# Editing a nanobody against a DUF2917 domain-containing protein

The target was a DUF2917 domain-containing protein from Xanthomonadales.

Target sequence: MGLSDAPIASRAKGTISGWEPGTEFSLENGQVWKVLKGKLRLDSPRESPEIRVVPGIAGRWFLEVDPELPKARVYRID

Starting nanobody, numbered sequentially: QVQLQESGGGLVQPGGSLRLSCTASESILSFDSVGWYRQISGKERELVARIIIADDFADYSDSVKGRFTITRDNTKNTVYLQMNSLKRGDTAVYYCNAARFSPASANKIWGQGTQVTVSS

Predicted complex (target, then binder):
């Protein structure tokens, strides 16, 4: 079992109603993540939700607002 | 220590073009991102363009989209910024930047800057 980057858990700042390429997620941990691929409109806005940024293959990252919904492909910009 | 060296700045008329180069002292593939920021006199340093290495994706500020193009040559450890249709508002010191991120930190490396002046 090899070591890899662990998921990052944090509360997002503000309200999330969805995302599209170019959307920036500012996290309470001080990180800022920007959407590269993926578009989704949420049925209900999420106020300061707990989110996870999870590692993928080849150094790629995904942001999960809800485990039952598609993730956004993201990159860090801070 | 990783070092970044910019070149290609200078004086150009409005509507003109310049190409900036930034050469790293090690492989640019070791970074999460490489790119260019600028500091307009009296303002904070702002993003111009960056390449997200894992995604091979170019991220541009709105102010330069369509006019500037960022590229790289991995064999030369060099990042380029082609600046076309230059405007007086593009006058700034342009800085090369490389970043590595971890959950605990951001390690950002900056060049010394190269002046671009757009003037008649």
């Amino acid at each position: 079992m090899g070591l890899s980057d662990a998921p990052i858990a944090s509360r997002a700042k503000g309200t999330i109603s969805g995302w599209e390429p170019g959307t920036e997620f500012s996290l309470e941990n001080g990180q800022v993540w920007k959407v590269l691929k993926g578009k989704l409109r949420l049925d209900s806005p999420r106020e300061s939700p707990e989110i996870r940024v999870v590692p993928g293959i080849a150094g790629r990252w995904f942001l999960e607002v809800d485990p039952e919904l598609p993730k956004a492909r993201v990159y860090r910009i801070d | 220590q990783v070092q970044l060296q910019e070149s290609g700045g200078g004086l150009v008329q409005p509507g003109g073009s310049l190409r900036l180069s930034c050469t790293a002292s090690e492989s640019i593939l070791s970074f999460d991102s490489v790119g260019w920021y600028r500091q307009i006199s009296g303002k904070e340093r702002e993003l111009v363009a960056r390449i997200i290495i894992a995604d091979d994706f170019a991220d541009y500020s709105d102010s330069v989209k369509g006019r500037f193009t960022i590229t790289r040559d991995n064999t030369k450890n060099t990042v380029y910024l082609q600046m076309n249709s230059l405007k007086r508002g593009d006058t700034a010191v342009y800085y090369c930047n490389a970043a590595r991120f971890s959950p605990a930190s951001a390690n950002k490396i900056w060049g010394q800057g190269t002046q671009v002046t757009v003037s008649s």

All structures and binding effects described here were inferred by computation, not observed in experiments.

Trial 1. F57W, D59N and F101W were made in the starting binder, the first template. In CDR2, Phe57 had packed against target Leu36 and Tyr75, while Asp59 had paired with target Lys34 and touched Tyr75. In CDR3, Phe101 had rested on target Arg76 and Asp78. The variant was predicted to stick far worse than the template. No reliable binding arrangement emerged, and the three effects could not be separated.

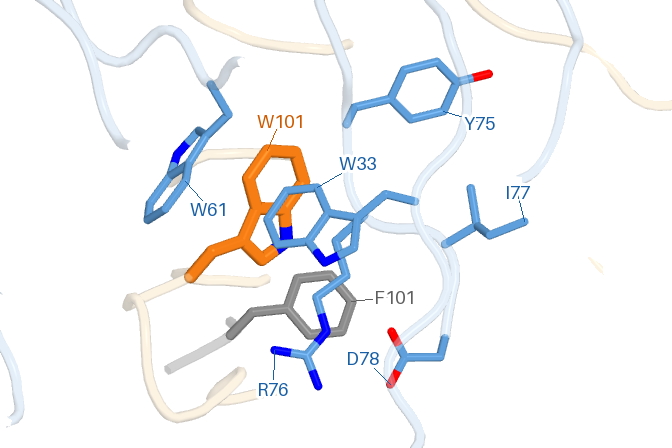
F101W near target Arg76, Ile77 and Asp78, with the old side chain gray, the new one orange and target residues blue. In every panel, a dashed line is a polar contact in that particular model; the text follows the consensus of the predictions, so the two can differ.

Trial 2. K108R replaced a CDR3 lysine that hydrogen-bonded to the backbone of target Asp78. Introducing it decreased predicted affinity. Arginine kept that bond, and binder Pro103 gained contacts with target Asp5, Ala6 and Ile8, but binder Ala54 and Phe101 lost contact with target Gly59 and Asp78, respectively. These small rearrangements may have cost more than they returned.

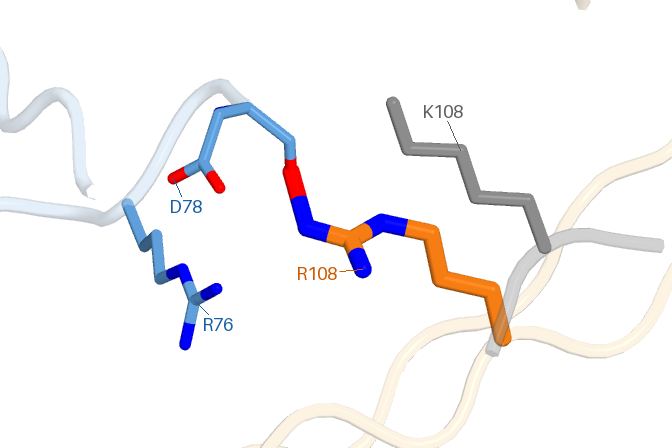
K108R beside target Arg76 and Asp78.

Trial 3. D55W replaced a CDR2 aspartate that touched target Leu36 and formed salt bridges with Arg60 and Arg73. With the template as the baseline, it sharply lowered predicted affinity. The complex could not be modelled reliably. A bulky, neutral ring was probably a poor substitute for an acid facing two arginines.

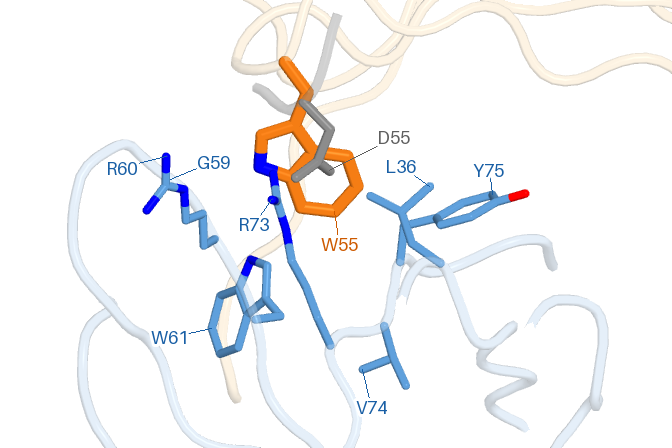
D55W among target Leu36, Arg60 and Arg73.

Trial 4. F57M exchanged the CDR2 ring lying against target Leu36 and Tyr75 for a flexible chain. After this edit, the modelled binder held on much more loosely than the template. Methionine touched target Leu36 and Lys37 but no longer Tyr75, suggesting that hydrophobic character alone could not replace the ring's fit against the tyrosine.

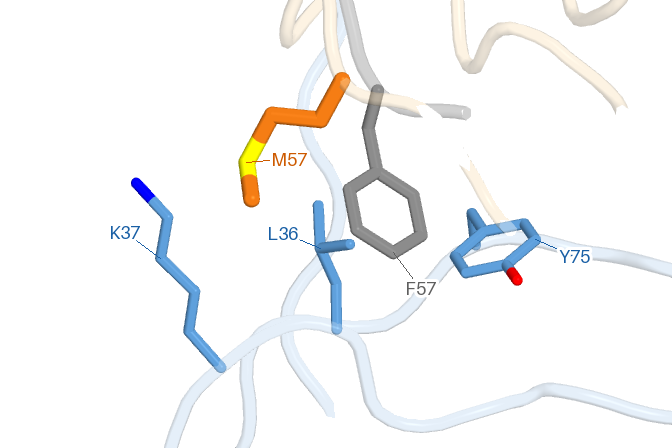
F57M with target Leu36, Lys37 and Tyr75.

Trial 5. A106S added a hydroxyl to a CDR3 residue that only grazed target Arg76. The prediction was that binding would improve, and the variant became the template. Serine lightly touched target Arg76 and Asp78. Nearby, binder Phe101 gained packing on target Ile77, and binder Ser105 formed a backbone hydrogen bond to target Arg76. The benefit therefore seemed indirect, perhaps from a better-seated loop.

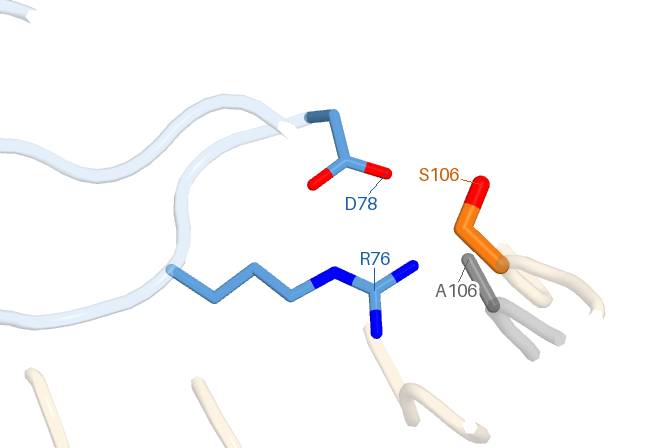
A106S near target Arg76 and Asp78.

Trial 6. F57R, P103L and S106G changed both loops. Phe57 had packed against target Leu36 and Tyr75, Pro103 had made a backbone hydrogen bond to target Gln31, and Ser106 had brushed target Arg76 and Asp78. Against the template, the combination likely lost heavily on binding. Its placement was uncertain. Charge in a hydrophobic contact and a floppier CDR3 were both plausible causes.

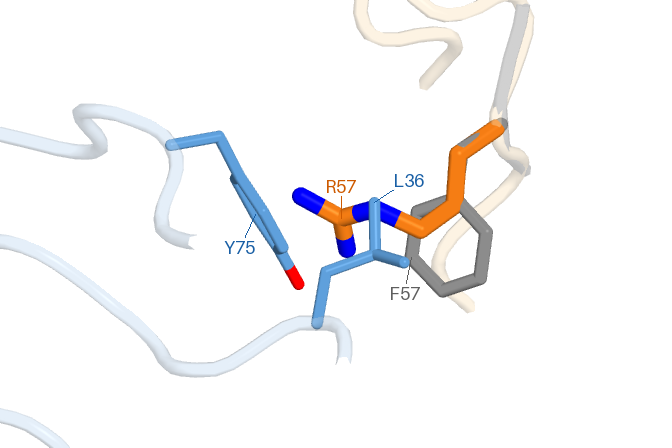
F57R near target Leu36 and Tyr75, with the variant superimposed on the template's pose.

Trial 7. F101W, on its own, enlarged the CDR3 ring resting on target Arg76, Ile77 and Asp78. The binder bearing it was predicted to stick far worse than the template. The binder shifted, with tryptophan against target Tyr75 and Arg76 and its loop neighbors reaching target Ile8, Val53 and Trp61. The double ring apparently did not fit the original seat.

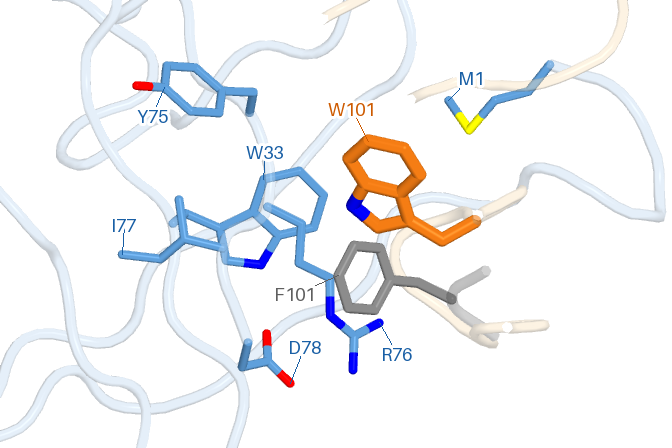
F101W with target Tyr75, Arg76, Ile77 and Asp78.

Trial 8. P103L, also alone, replaced the CDR3 proline whose backbone bonded to target Gln31. Introducing it greatly decreased computed affinity. Leucine packed against target Ile8 and Trp61 instead, and binder Phe101 lost contact with target Ile77. Proline restricts the backbone, so it may have held the loop in a shape worth more than the new hydrophobic contacts.

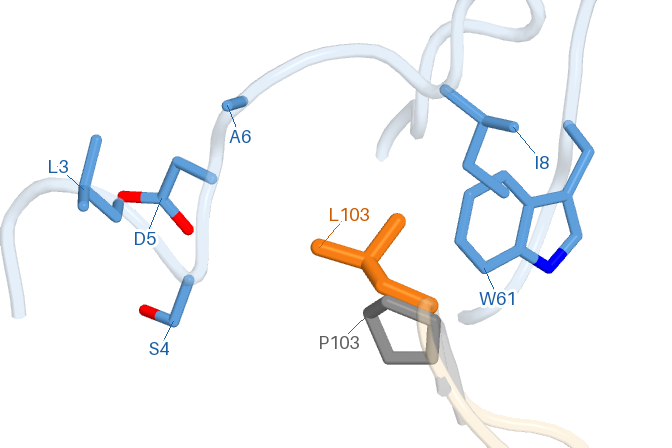
P103L near target Ile8 and Trp61, with the old binder superimposed on the new pose.

Trial 9. D55E in CDR2 came with A104D and K108R in CDR3. Asp55 had touched target Leu36 and paired with Arg60 and Arg73, Ala104 had made no steady contact, and Lys108 had bonded to the backbone of target Asp78. Relative to the template, the trio raised predicted affinity and was carried forward. Glu55 kept target Leu36 and Arg73 but lost the Arg60 bridge, Asp104 had no consistent partner, and Arg108 bonded to the backbones of target Ile77 and Asp78. That added bond may have helped, but K108R alone had fared worse in an earlier template, so no single edit could be credited.

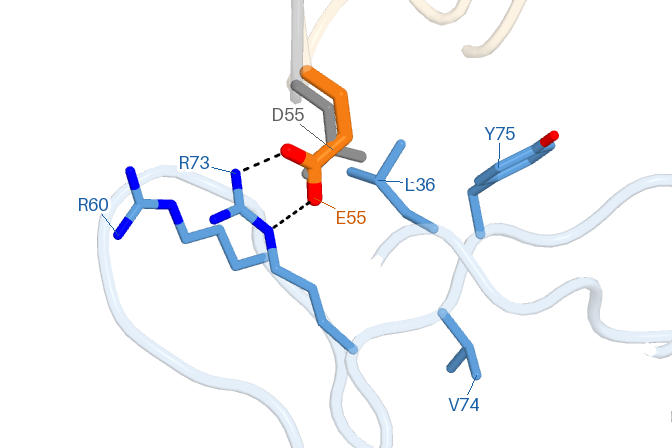
D55E with target Leu36, Arg60 and Arg73.

Trial 10. I52W and D59V altered two CDR2 residues touching target Tyr75, with Asp59 also forming a salt bridge to target Lys34. After these edits, the binder was expected to hold on far more loosely than the template. No dependable pose was found. Tryptophan may have crowded the tyrosine, while valine could supply neither the charge nor the side-chain hydrogen bonding of aspartate.

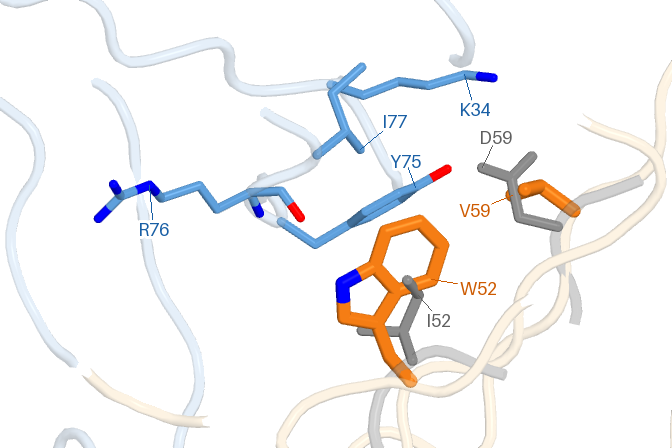
D59V and I52W near target Lys34 and Tyr75, with the variant superimposed on the template's pose.

Trial 11. F57W enlarged the CDR2 ring against target Leu36 and Tyr75, while F101A removed the CDR3 ring against target Arg76, Ile77 and Asp78. With both introduced, binding was predicted to weaken greatly. The model settled on no clear arrangement. Crowding at one site, lost packing at the other, or both could have been responsible.

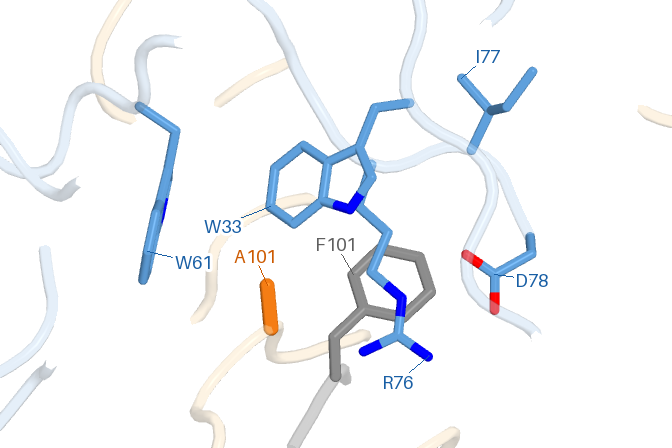
F101A near target Arg76, Ile77 and Asp78.

Trial 12. D32R, F101Y and R108L were combined. Asp32 in CDR1 had only grazed target Met1, Phe101 had covered target Arg76 through Asp78, and Arg108 had bonded to the backbones of target Ile77 and Asp78. Against the template, this set likely lost by a wide margin on binding. No trustworthy pose resulted. Leucine could not replace the arginine's hydrogen bonds, but the charge reversal and added hydroxyl were not tested apart from it.

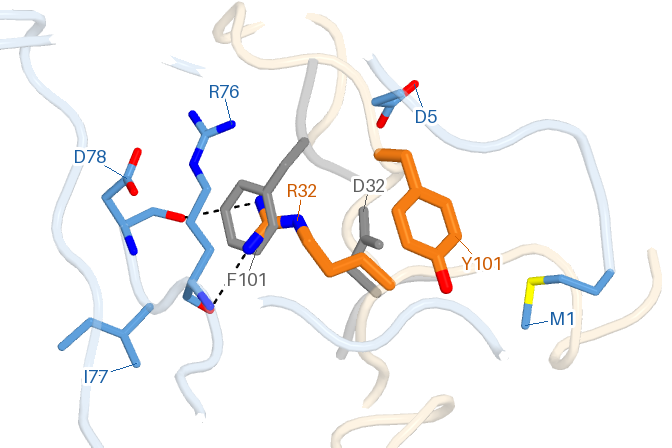
F101Y and D32R with target Met1, Asp5 and Arg76 through Asp78.

Trial 13. F101Y and S102T changed adjacent CDR3 residues. Phe101 had packed on target Arg76 through Asp78, and Ser102 had made a backbone hydrogen bond to target Arg76. The binder bearing both was predicted to stick better and became the new template. Tyrosine retained the packing and added hydrogen bonds to the backbones of target Arg76 and Asp78, while threonine kept serine's bond. The added bonds offered a plausible explanation, though threonine might also have steadied the loop. This suggested that tyrosine was not the main problem in trial 12.

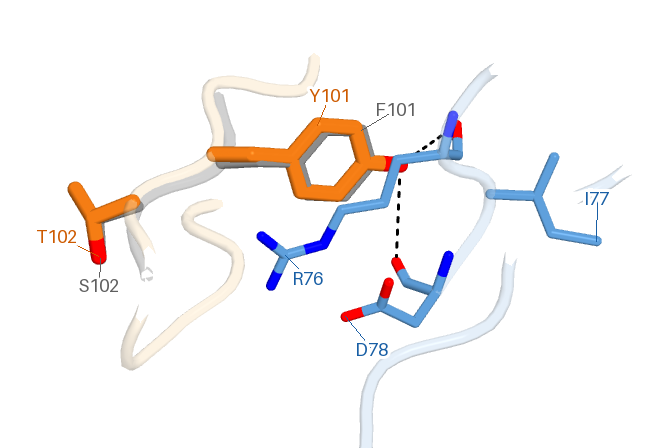
F101Y and S102T beside target Arg76, Ile77 and Asp78.

Trial 14. R50Y replaced a CDR2 arginine that packed against target Ile77 and lay near the like-charged target Lys34. Introducing it sharply decreased predicted affinity. The binder could not be placed with confidence. Any relief of repulsion was apparently outweighed, perhaps because a rigid ring could not fit where the flexible arginine had.

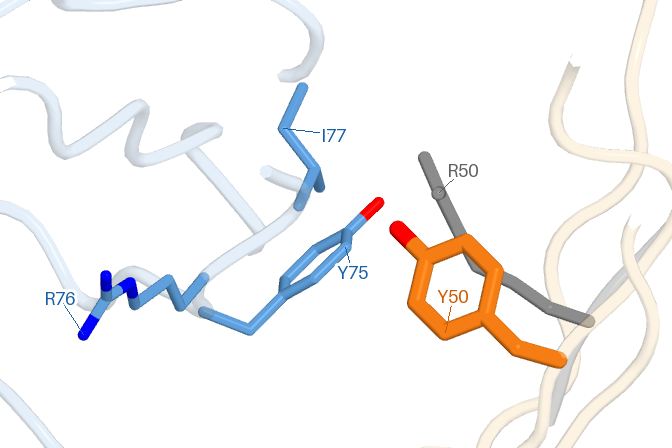
R50Y near target Tyr75, Arg76 and Ile77.

Trial 15. Y101S and S106D both fell in CDR3. Tyr101 had packed and hydrogen-bonded along target Arg76 through Asp78, while Ser106 had brushed the same stretch. Measured against the template's prediction, the pair greatly lowered computed affinity. No reliable complex emerged. Serine lacked the ring's surface and reach, and the new aspartate may have repelled target Asp78.

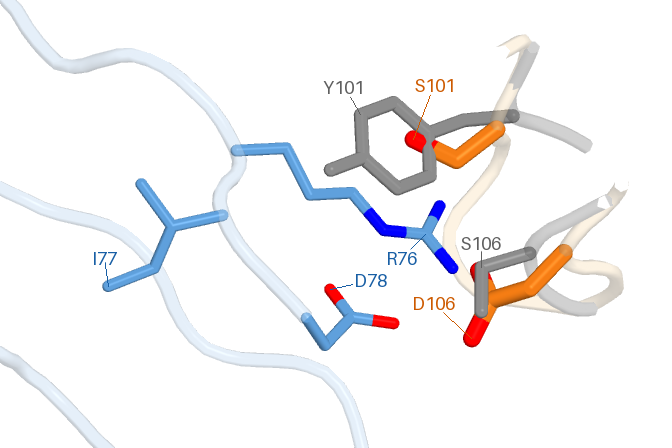
Y101S and S106D near target Arg76 through Asp78, with the variant superimposed on the template's pose.

Trial 16. D59N neutralized the CDR2 aspartate that formed a salt bridge with target Lys34 and both hydrogen-bonded to and packed against Tyr75. After this edit, the modelled binder held on far more loosely than the template. Asparagine made only faint contact with either partner. Binder Tyr101 also lost its bond to target Arg76, although binder Ser106 gained one to target Asp78. Because asparagine and aspartate are nearly the same size, the missing charge was the likely cause.

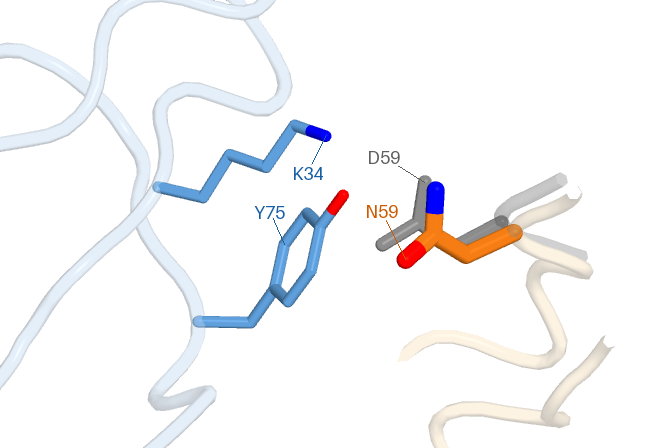
D59N beside target Lys34 and Tyr75.

Trial 17. F57G removed the CDR2 side chain against target Leu36 and Tyr75, and S106F placed a ring where a CDR3 serine had skimmed target Arg76 and Asp78. The prediction was that binding would weaken severely. The pose was left unresolved. Losing the ring at 57 fitted the lesson of trial 4, though added bulk at 106 could also have contributed.

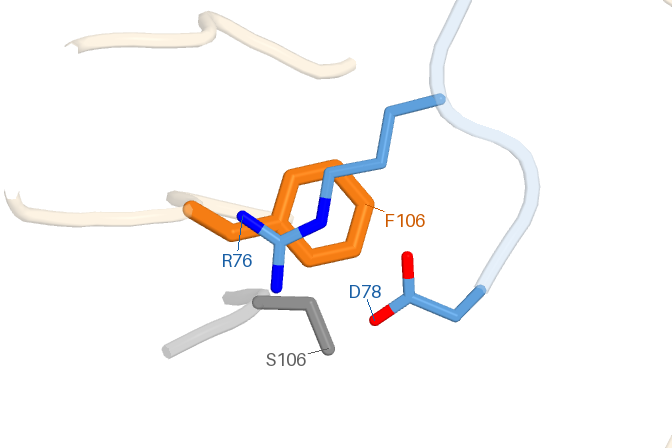
S106F near target Arg76 and Asp78.

Trial 18. I52M and E55D were paired in CDR2. Ile52 had packed against target Tyr75, and Glu55 had touched target Leu36 and paired with Arg73. Against the template, the pair likely lost badly on binding. Both new residues kept those contacts, and binder Ser106 gained a bond to the backbone of target Asp78. The contacts did not explain the loss.

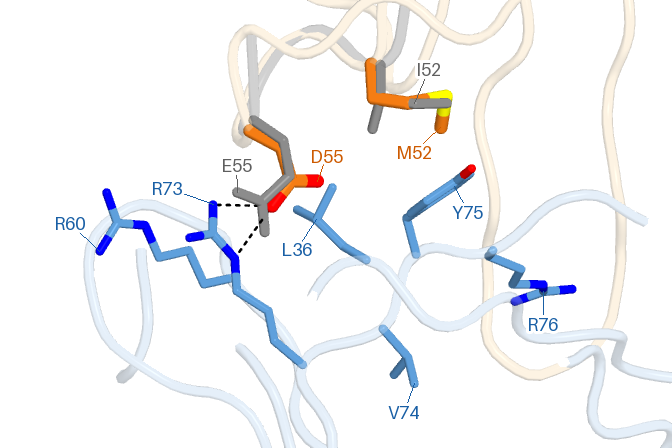
E55D and I52M with target Leu36, Arg73 and Tyr75.

Trial 19. E55L and F57W changed two CDR2 residues touching target Leu36. Glu55 had also paired with target Arg73, and Phe57 had packed against target Tyr75. The binder bearing both was predicted to stick far worse than the template. Its pose shifted, bringing both new side chains onto target Ala6 and Pro7, with leucine also touching Gly2 and Pro55. Losing the acid, enlarging the ring, or both had probably dislodged the loop.

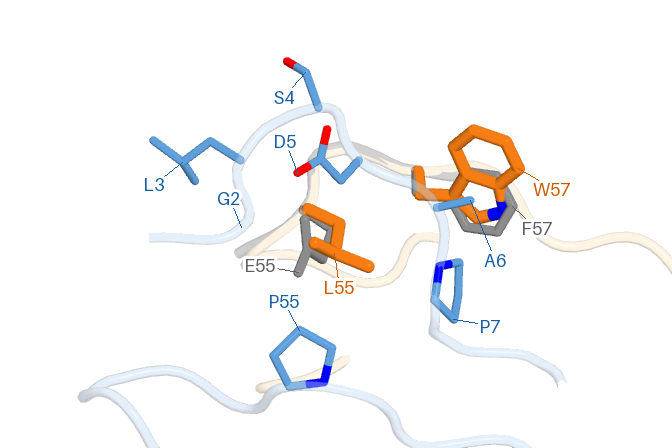
E55L and F57W near target Gly2, Ala6, Pro7 and Pro55, with the old binder superimposed on the new pose.

The best design was that of trial 13, carrying D55E, F101Y, S102T, A104D, A106S and K108R. It had a confidently modelled interface and was predicted to bind far better than the starting nanobody.

Final sequence: QVQLQESGGGLVQPGGSLRLSCTASESILSFDSVGWYRQISGKERELVARIIIAEDFADYSDSVKGRFTITRDNTKNTVYLQMNSLKRGDTAVYYCNAARYTPDSSNRIWGQGTQVTVSS

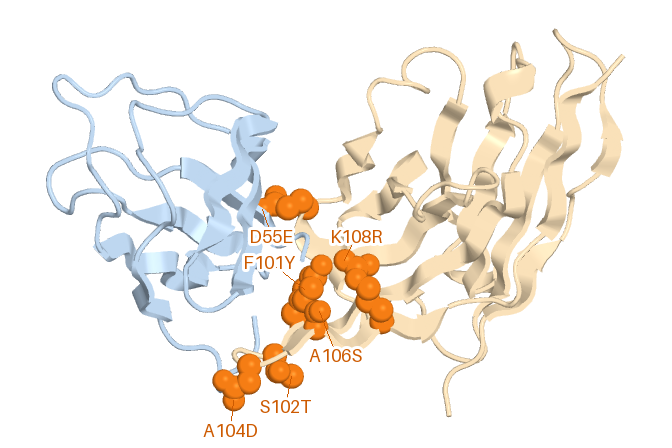
The final complex, with the target pale blue, the binder pale orange and side chains that differ from the start shown as orange spheres.

Against this target, the predictions favored a CDR2 with acids flanking a hydrophobic center. Binder Asp59 served target Lys34 and Tyr75, and an acid at binder position 55, glutamate in the best design, met target Arg73. Between them, binder Phe57 covered target Leu36 and Tyr75, with binder Ile52 also against the tyrosine. Binder Arg50 was best retained against target Ile77, despite the nearby positive charge.

In CDR3, the predictions favored hydrogen bonding along the target's last three residues, Arg76 through Asp78. The preferred binder had a single aromatic ring at 101, tyrosine in company with Thr102, along with proline at 103, a small serine at 106 and a long basic side chain at 108. They disfavored neutralizing either CDR2 acid, replacing Phe57 or Pro103, and putting tryptophan into the interface. The gains came from modest edits that preserved the existing packing and added hydrogen bonds.